Scientist: The target is a DUF1795 domain-containing protein from unclassified candidate division NC10, possibly just one domain of it.

Target sequence: MLLLLGGLASPWSRAETPLETRLLLGGMVEMLVPTAFHPMPEDILKLKYPMERRPTLVLANDAGSVSLALNHTRNPLPSKELTEAHRAFDRMFRNMYPSAHWFRSEVTSLNGRQFILLELRTPALDTEIRNLMLATSVDERLLLITVNMTKELEGEWLEVANRMIRSVVVKP

Starting nanobody, numbered sequentially along the chain: EVQLQASGGGLVQAGGSLRLSCAASRSLEGFLSMGWYRQAPGKQRELVASITSFGSTRYPDSVKGRFAISRDNAENTVYLQMNSLKPEDTAVYYCNTETITDDEFWGQGTQVTVSS

Colleague: All structures and binding changes here are computed predictions, unconfirmed by measurement.

Scientist: The first edit is F to W at binder position 54, in CDR2. The phenylalanine rests against target L77, E84, A85, A88 and F89. What is the expected effect on binding?

Colleague: It is expected to enhance binding greatly, and this design becomes the parent sequence. Tryptophan keeps those contacts and adds a hydrogen bond to target E81. Its larger ring probably fills the site better while supplying a donor that phenylalanine lacks. Contacts also shift in the binder's CDR3, around target T73 to N75.

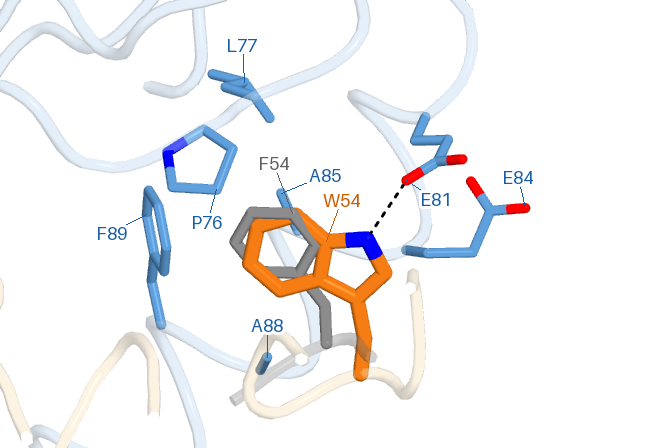
F to W at position 54 near target L77, E81, A85 and F89, with the old side chain gray, the new one orange and target residues blue. Only one of the repeated predictions is pictured each time, with dashes for its possible hydrogen bonds; the text goes by what most predictions agree on, which may be fewer bonds.

Scientist: In CDR3, binder E98 forms a salt bridge with target R53. Is E to R at position 98 a neutral change?

Colleague: No, it's predicted to be beneficial, and it carries forward. The arginine lies along target R74 and N75, despite sharing R74's charge. Binder E104 loses its salt bridge to target R53, but binder D102 now pairs with both R53 and R74, and the binder's I100 backbone bonds to target N75. That rearrangement may outweigh the repulsion.

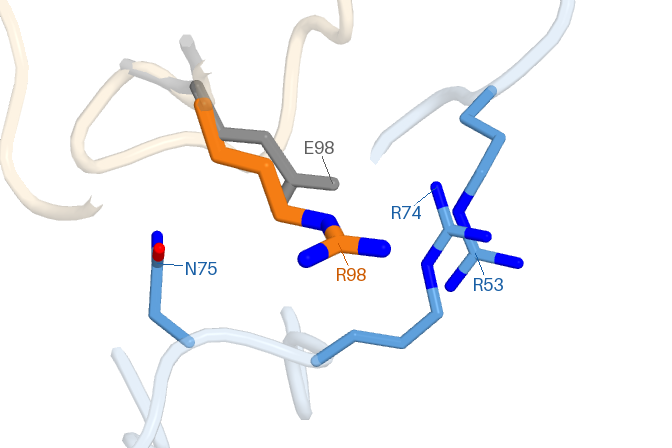
E to R at position 98, with target R53, R74 and N75.

Scientist: Next come S to N at position 33, R to Y at 98, D to H at 102 and F to A at 105. S33 hydrogen-bonds to target N75, R98 and D102 make the contacts you describe, and F105 grazes target M51. Is affinity expected to increase?

Colleague: No, a large decrease is expected, so the parent sequence stays. Binder N33 and Y98 still meet target N75 and P76, but H102 and A105 hold no lasting contact, and W54 slips off target L77 and F89. Losing the aspartate between the target's arginines is a plausible cause, though the edits can't be separated.

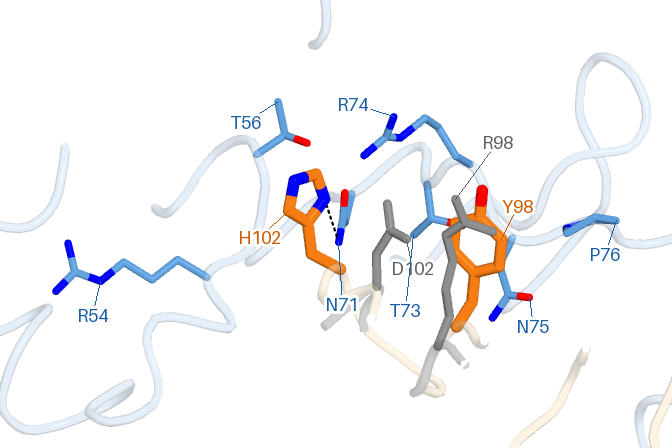
D to H at position 102 and R to Y at 98, with target residues including T73, R74, N75 and P76.

Scientist: Binder D103, in CDR3, leans on target M51. What should D to N at position 103 do?

Colleague: It is expected to have no real effect, and isn't kept. Asparagine meets M51 too, suggesting that this contact doesn't need a charge.

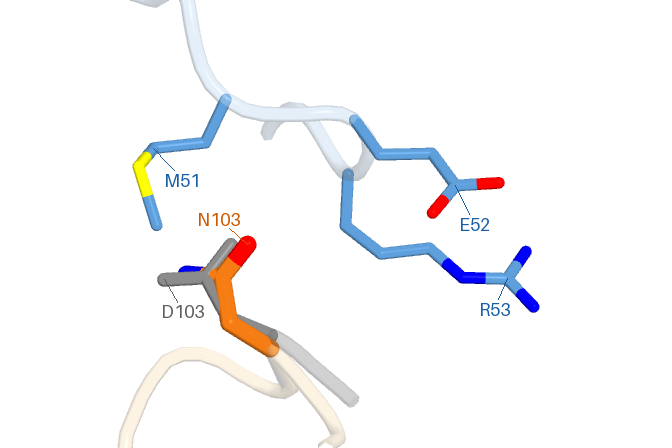
D to N at position 103, with target M51, E52 and R53.

Scientist: Take F to I at position 31, W to F at 54, I to L at 100 and D to R at 103. F31 skims target M92, W54 sits in its site by target E81, I100 nestles among target F89, M92, F93, L142 and L144, and D103 meets target M51. Is the set neutral?

Colleague: No, it's predicted to be detrimental, and we drop it. Binder I31 and R103 keep the old contacts. F54 loses target F89 and the hydrogen bond to E81, while L100 loses target M92 and L144. Undoing the tryptophan probably contributes, given the first design, but the leucine may too.

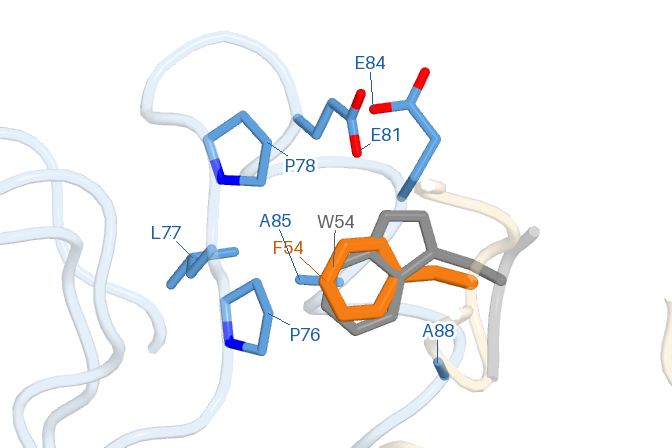
W to F at position 54, with target L77, E81, E84, A85 and A88.

Scientist: Binder S33, in CDR1, hydrogen-bonds to target N75. Is S to T at position 33 expected to raise affinity?

Colleague: No, no change is expected, so the parent sequence stands. Threonine preserves the bond and adds contact with target P76, apparently too little to matter alone.

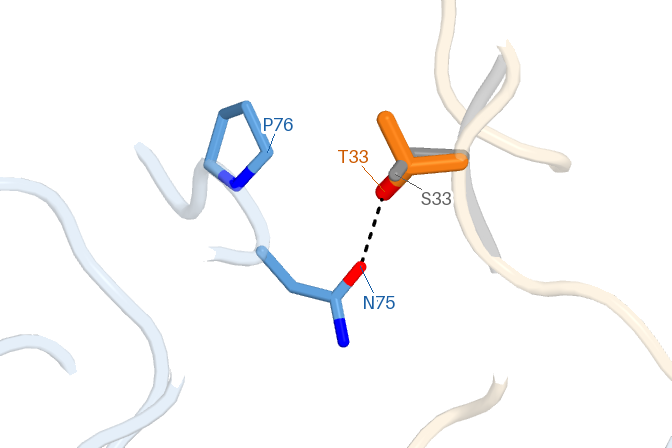
S to T at position 33, with target N75 and P76.

Scientist: Now G to L at position 30, T to P at 52, D to E at 103 and F to L at 105. G30 brushes target M92, T52 rests on target P76, D103 meets target M51 and F105 just reaches it. What is the expected effect?

Colleague: Binding is expected to diminish sharply, and none is kept. Binder L30 reaches target N95 and M96, and E103 stays by M51, but P52 and L105 lose contact, and S33 loses its bond to target N75. Proline might distort CDR2, though this design doesn't isolate it.

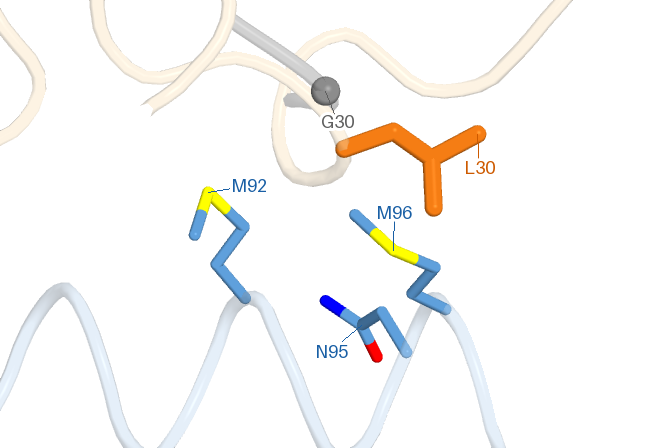
G to L at position 30, with target M92, N95 and M96.

Scientist: Binder E104, in CDR3, now has a salt bridge with target R74. Is E to D at position 104 neutral?

Colleague: Yes, neutral in the predictions, and the parent sequence is unchanged. The shorter acid keeps the bridge, and the binder's D102 backbone gains a bond to R74. Either length seems to serve.

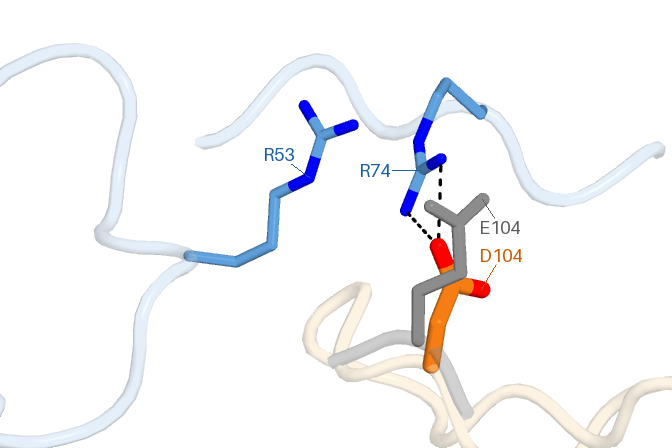
E to D at position 104, with target R53 and R74.

Scientist: Binder I100 occupies the hydrophobic patch of target F89, M92, F93, L142 and L144. Should I to F at position 100 increase affinity?

Colleague: No, the prediction is about level, so isoleucine stays. The ring touches the same residues, but the backbone bond to target N75 disappears. The patch seems to accept extra bulk without rewarding it.

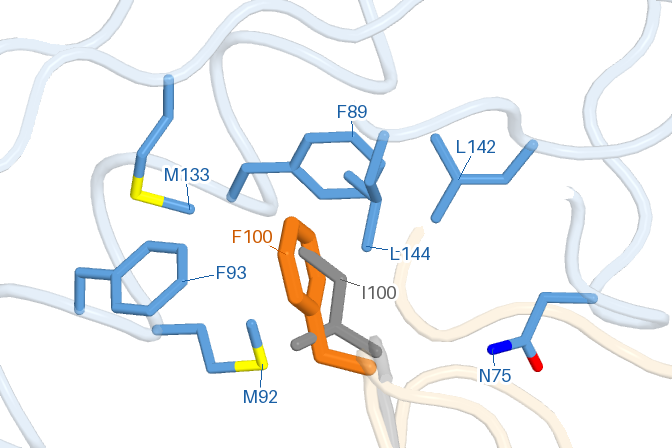
I to F at position 100, with target N75, F89, M92, F93, L142 and L144.

Scientist: Consider S to T at position 33, G to D at 55, D to N at 103 and E to D at 104. G55 has no lasting contact, while S33, D103 and E104 meet target N75, M51 and R74 respectively. What do you expect for binding?

Colleague: It is expected to improve, and all four enter the parent sequence. Binder T33 adds target P76, N103 now touches target R53 and bonds to its backbone, and D104 keeps its bridge. Binder R98 and D102 gain hydrogen bonds with target R74. D55 makes no stable contact, and the other three are each neutral alone, so the gain could come from D55 indirectly or from the combination.

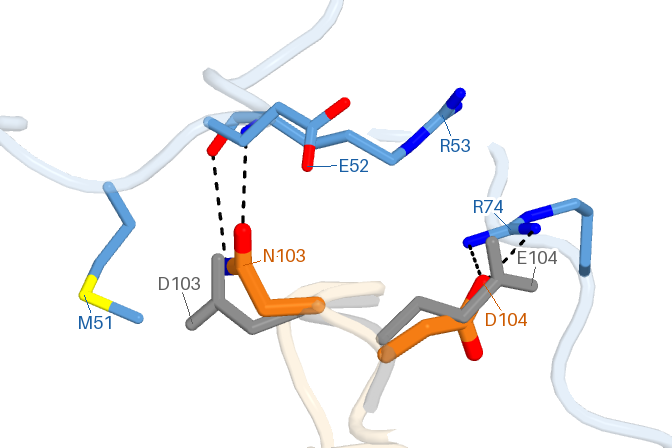
D to N at position 103 and E to D at 104, with target M51, E52, R53 and R74.

Scientist: Then E to S at position 29, G to L at 30, T to V at 52 and T to S at 99. E29 hydrogen-bonds to target N95, G30 and T52 lightly touch target M92 and P76 respectively, and T99's backbone bonds to target N75. Is this neutral?

Colleague: Yes, it's predicted to be neutral, and isn't adopted. Binder S29 loses the hydrogen bond, L30 finds no lasting partner, V52 settles against target P76, and S99 keeps the backbone bond. These side chains may matter little, or small gains and losses may cancel.

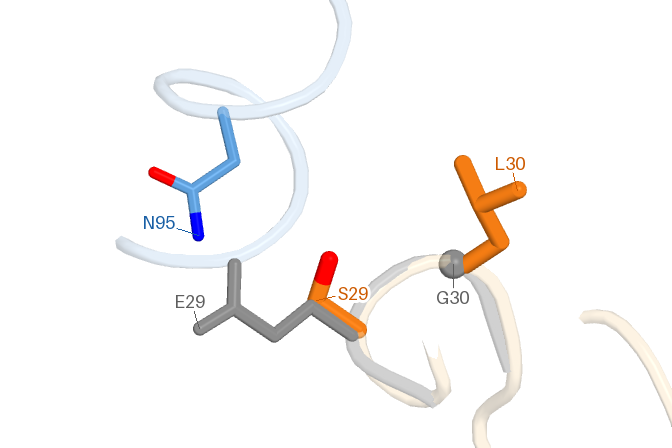
E to S at position 29 and G to L at 30, with target N95.

Scientist: Binder L32, in CDR1, lies against target N75 and F89. Is L to H at position 32 expected to increase affinity?

Colleague: No, no change is expected, and leucine remains. Histidine keeps both contacts and bonds to the backbone of target P76, but binder R98 loses its bond to target R74's backbone, perhaps an even trade.

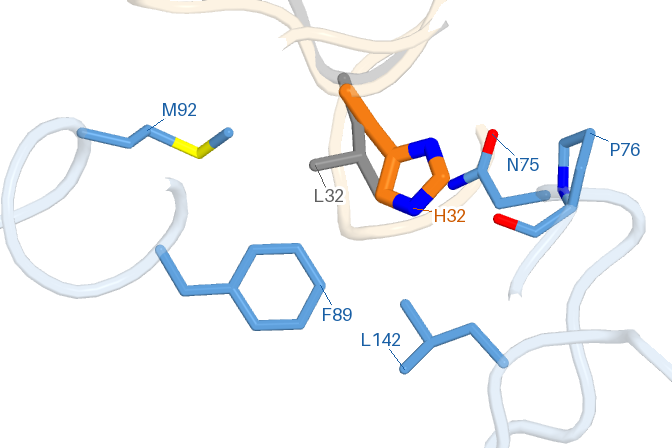
L to H at position 32, with target N75, P76, F89, M92 and L142.

Scientist: Binder W54 touches target L77, E84, A85, A88 and F89, and bonds to E81. What would W to L at position 54 do?

Colleague: It is expected to diminish binding, so tryptophan stays. Leucine reaches only target E81, E84 and A85, without the hydrogen bond, and several CDR3 contacts go too. As with phenylalanine, a smaller side chain with no donor seems to suit this site less well.

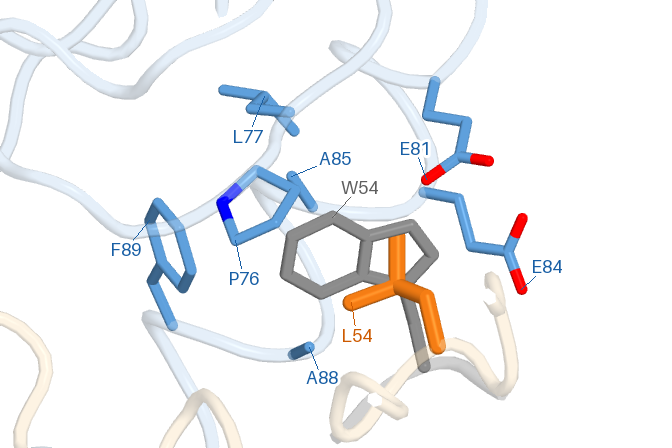
W to L at position 54, with target L77, E81, E84, A85, A88 and F89.

Scientist: Binder S56, in CDR2, hydrogen-bonds to target E81. Is S to D at position 56 a neutral change?

Colleague: No, it's predicted to be detrimental, and we keep serine. Aspartate touches target P78 and E81, but replaces a hydrogen bond with two negative charges side by side, which probably repel. Some CDR3 contacts are also lost.

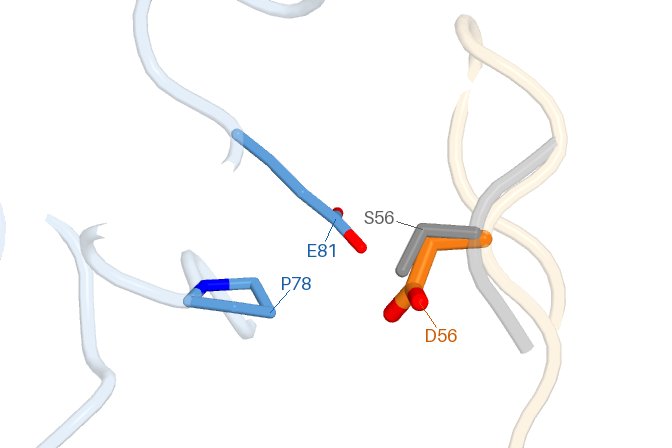
S to D at position 56, with target P78 and E81.

Scientist: Binder G30, in CDR1, only grazes target M92. Should G to S at position 30 strengthen binding?

Colleague: No, no change is expected, and the parent sequence holds. Serine makes no persistent contact, so this position probably contributes little directly.

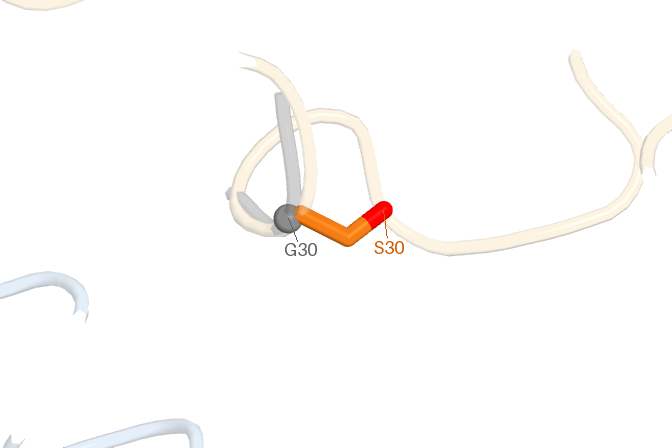
G to S at position 30, with no target residue close enough to draw.

Scientist: Binder S50, in CDR2, makes slight contact with target P76. What is the expected effect of S to Q at position 50?

Colleague: Essentially none is expected, and it isn't kept. Glutamine sits more firmly against P76, but binder T33 and R98 lose their hydrogen bonds to target N75 and R74, which may offset that.

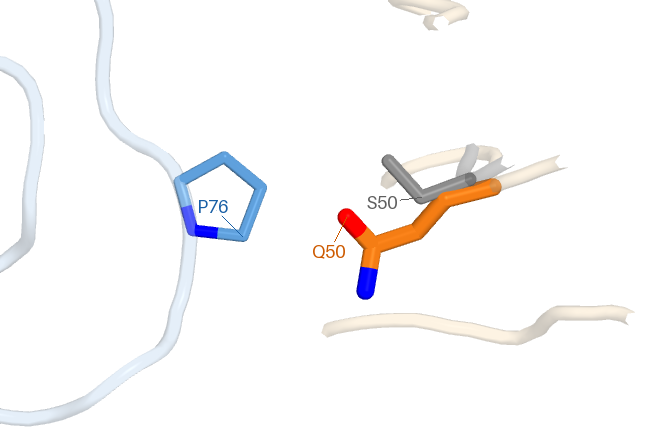
S to Q at position 50, with target P76.

Scientist: With that same serine skimming target P76, is S to N at position 50 neutral?

Colleague: Yes, neutral as modelled, so serine stays. Asparagine also just skims P76, and binder N103 loses some contact with target R53. The position seems tolerant of these polar side chains.

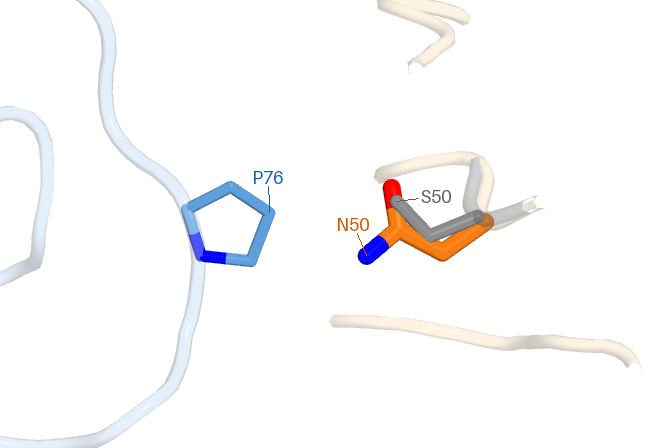
S to N at position 50, with target P76.

Scientist: Binder S53, in CDR2, brushes target A88. Is S to L at position 53 expected to increase affinity?

Colleague: No, no change is expected, and it isn't adopted. Leucine lies against target A88 and M92, while binder I100 loses its backbone bond to target N75, possibly cancelling any benefit.

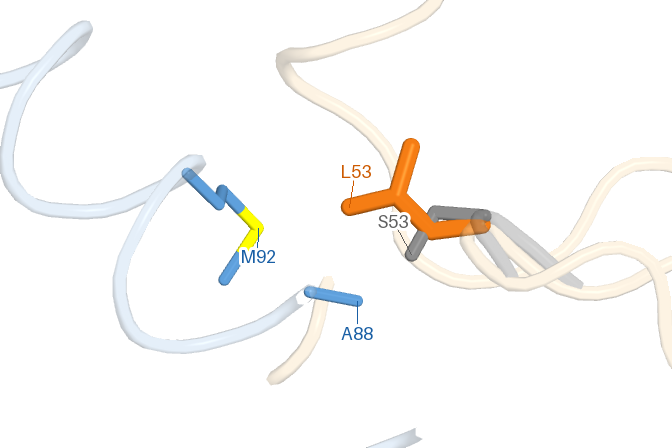
S to L at position 53, with target A88 and M92.

Scientist: Which design is best overall?

Colleague: The tenth, which is predicted to bind far better than the start and has a confidently modelled interface. It carries T33, W54, D55, R98, N103 and D104.

Its sequence is: EVQLQASGGGLVQAGGSLRLSCAASRSLEGFLTMGWYRQAPGKQRELVASITSWDSTRYPDSVKGRFAISRDNAENTVYLQMNSLKPEDTAVYYCNTRTITDNDFWGQGTQVTVSS

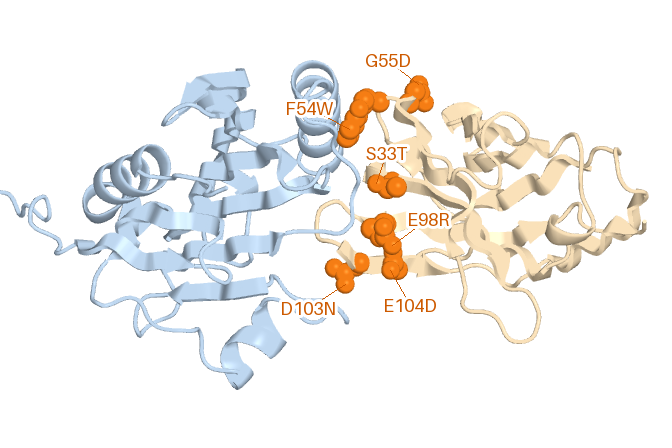
The final complex, with the target pale blue, the binder pale orange and side chains that differ from the start as orange spheres.

Scientist: What does this target want from a binder?

Colleague: The predictions favor tryptophan at binder position 54, covering target L77 and the helix from E84 to F89 while bonding to E81. Beside it, they favor a hydrogen-bond donor such as serine at 56, with binder R58 supplying a salt bridge to E81. Position 100 suits isoleucine or phenylalanine in the target's hydrophobic patch around F89, F93 and L142.

Along the target's R74 to P76 loop, they favor arginine over glutamate at binder position 98, acids at 102 and 104, and a small hydroxyl side chain at 33. Asparagine at 103 can bond to target R53's backbone, though its benefit is not isolated.

They argue against shrinking binder W54 or putting an acid at 56. Removing D102 and adding proline at 52 are suspect, but only from combined edits. Extra contact from binder positions 32, 50 or 53 brings no predicted gain.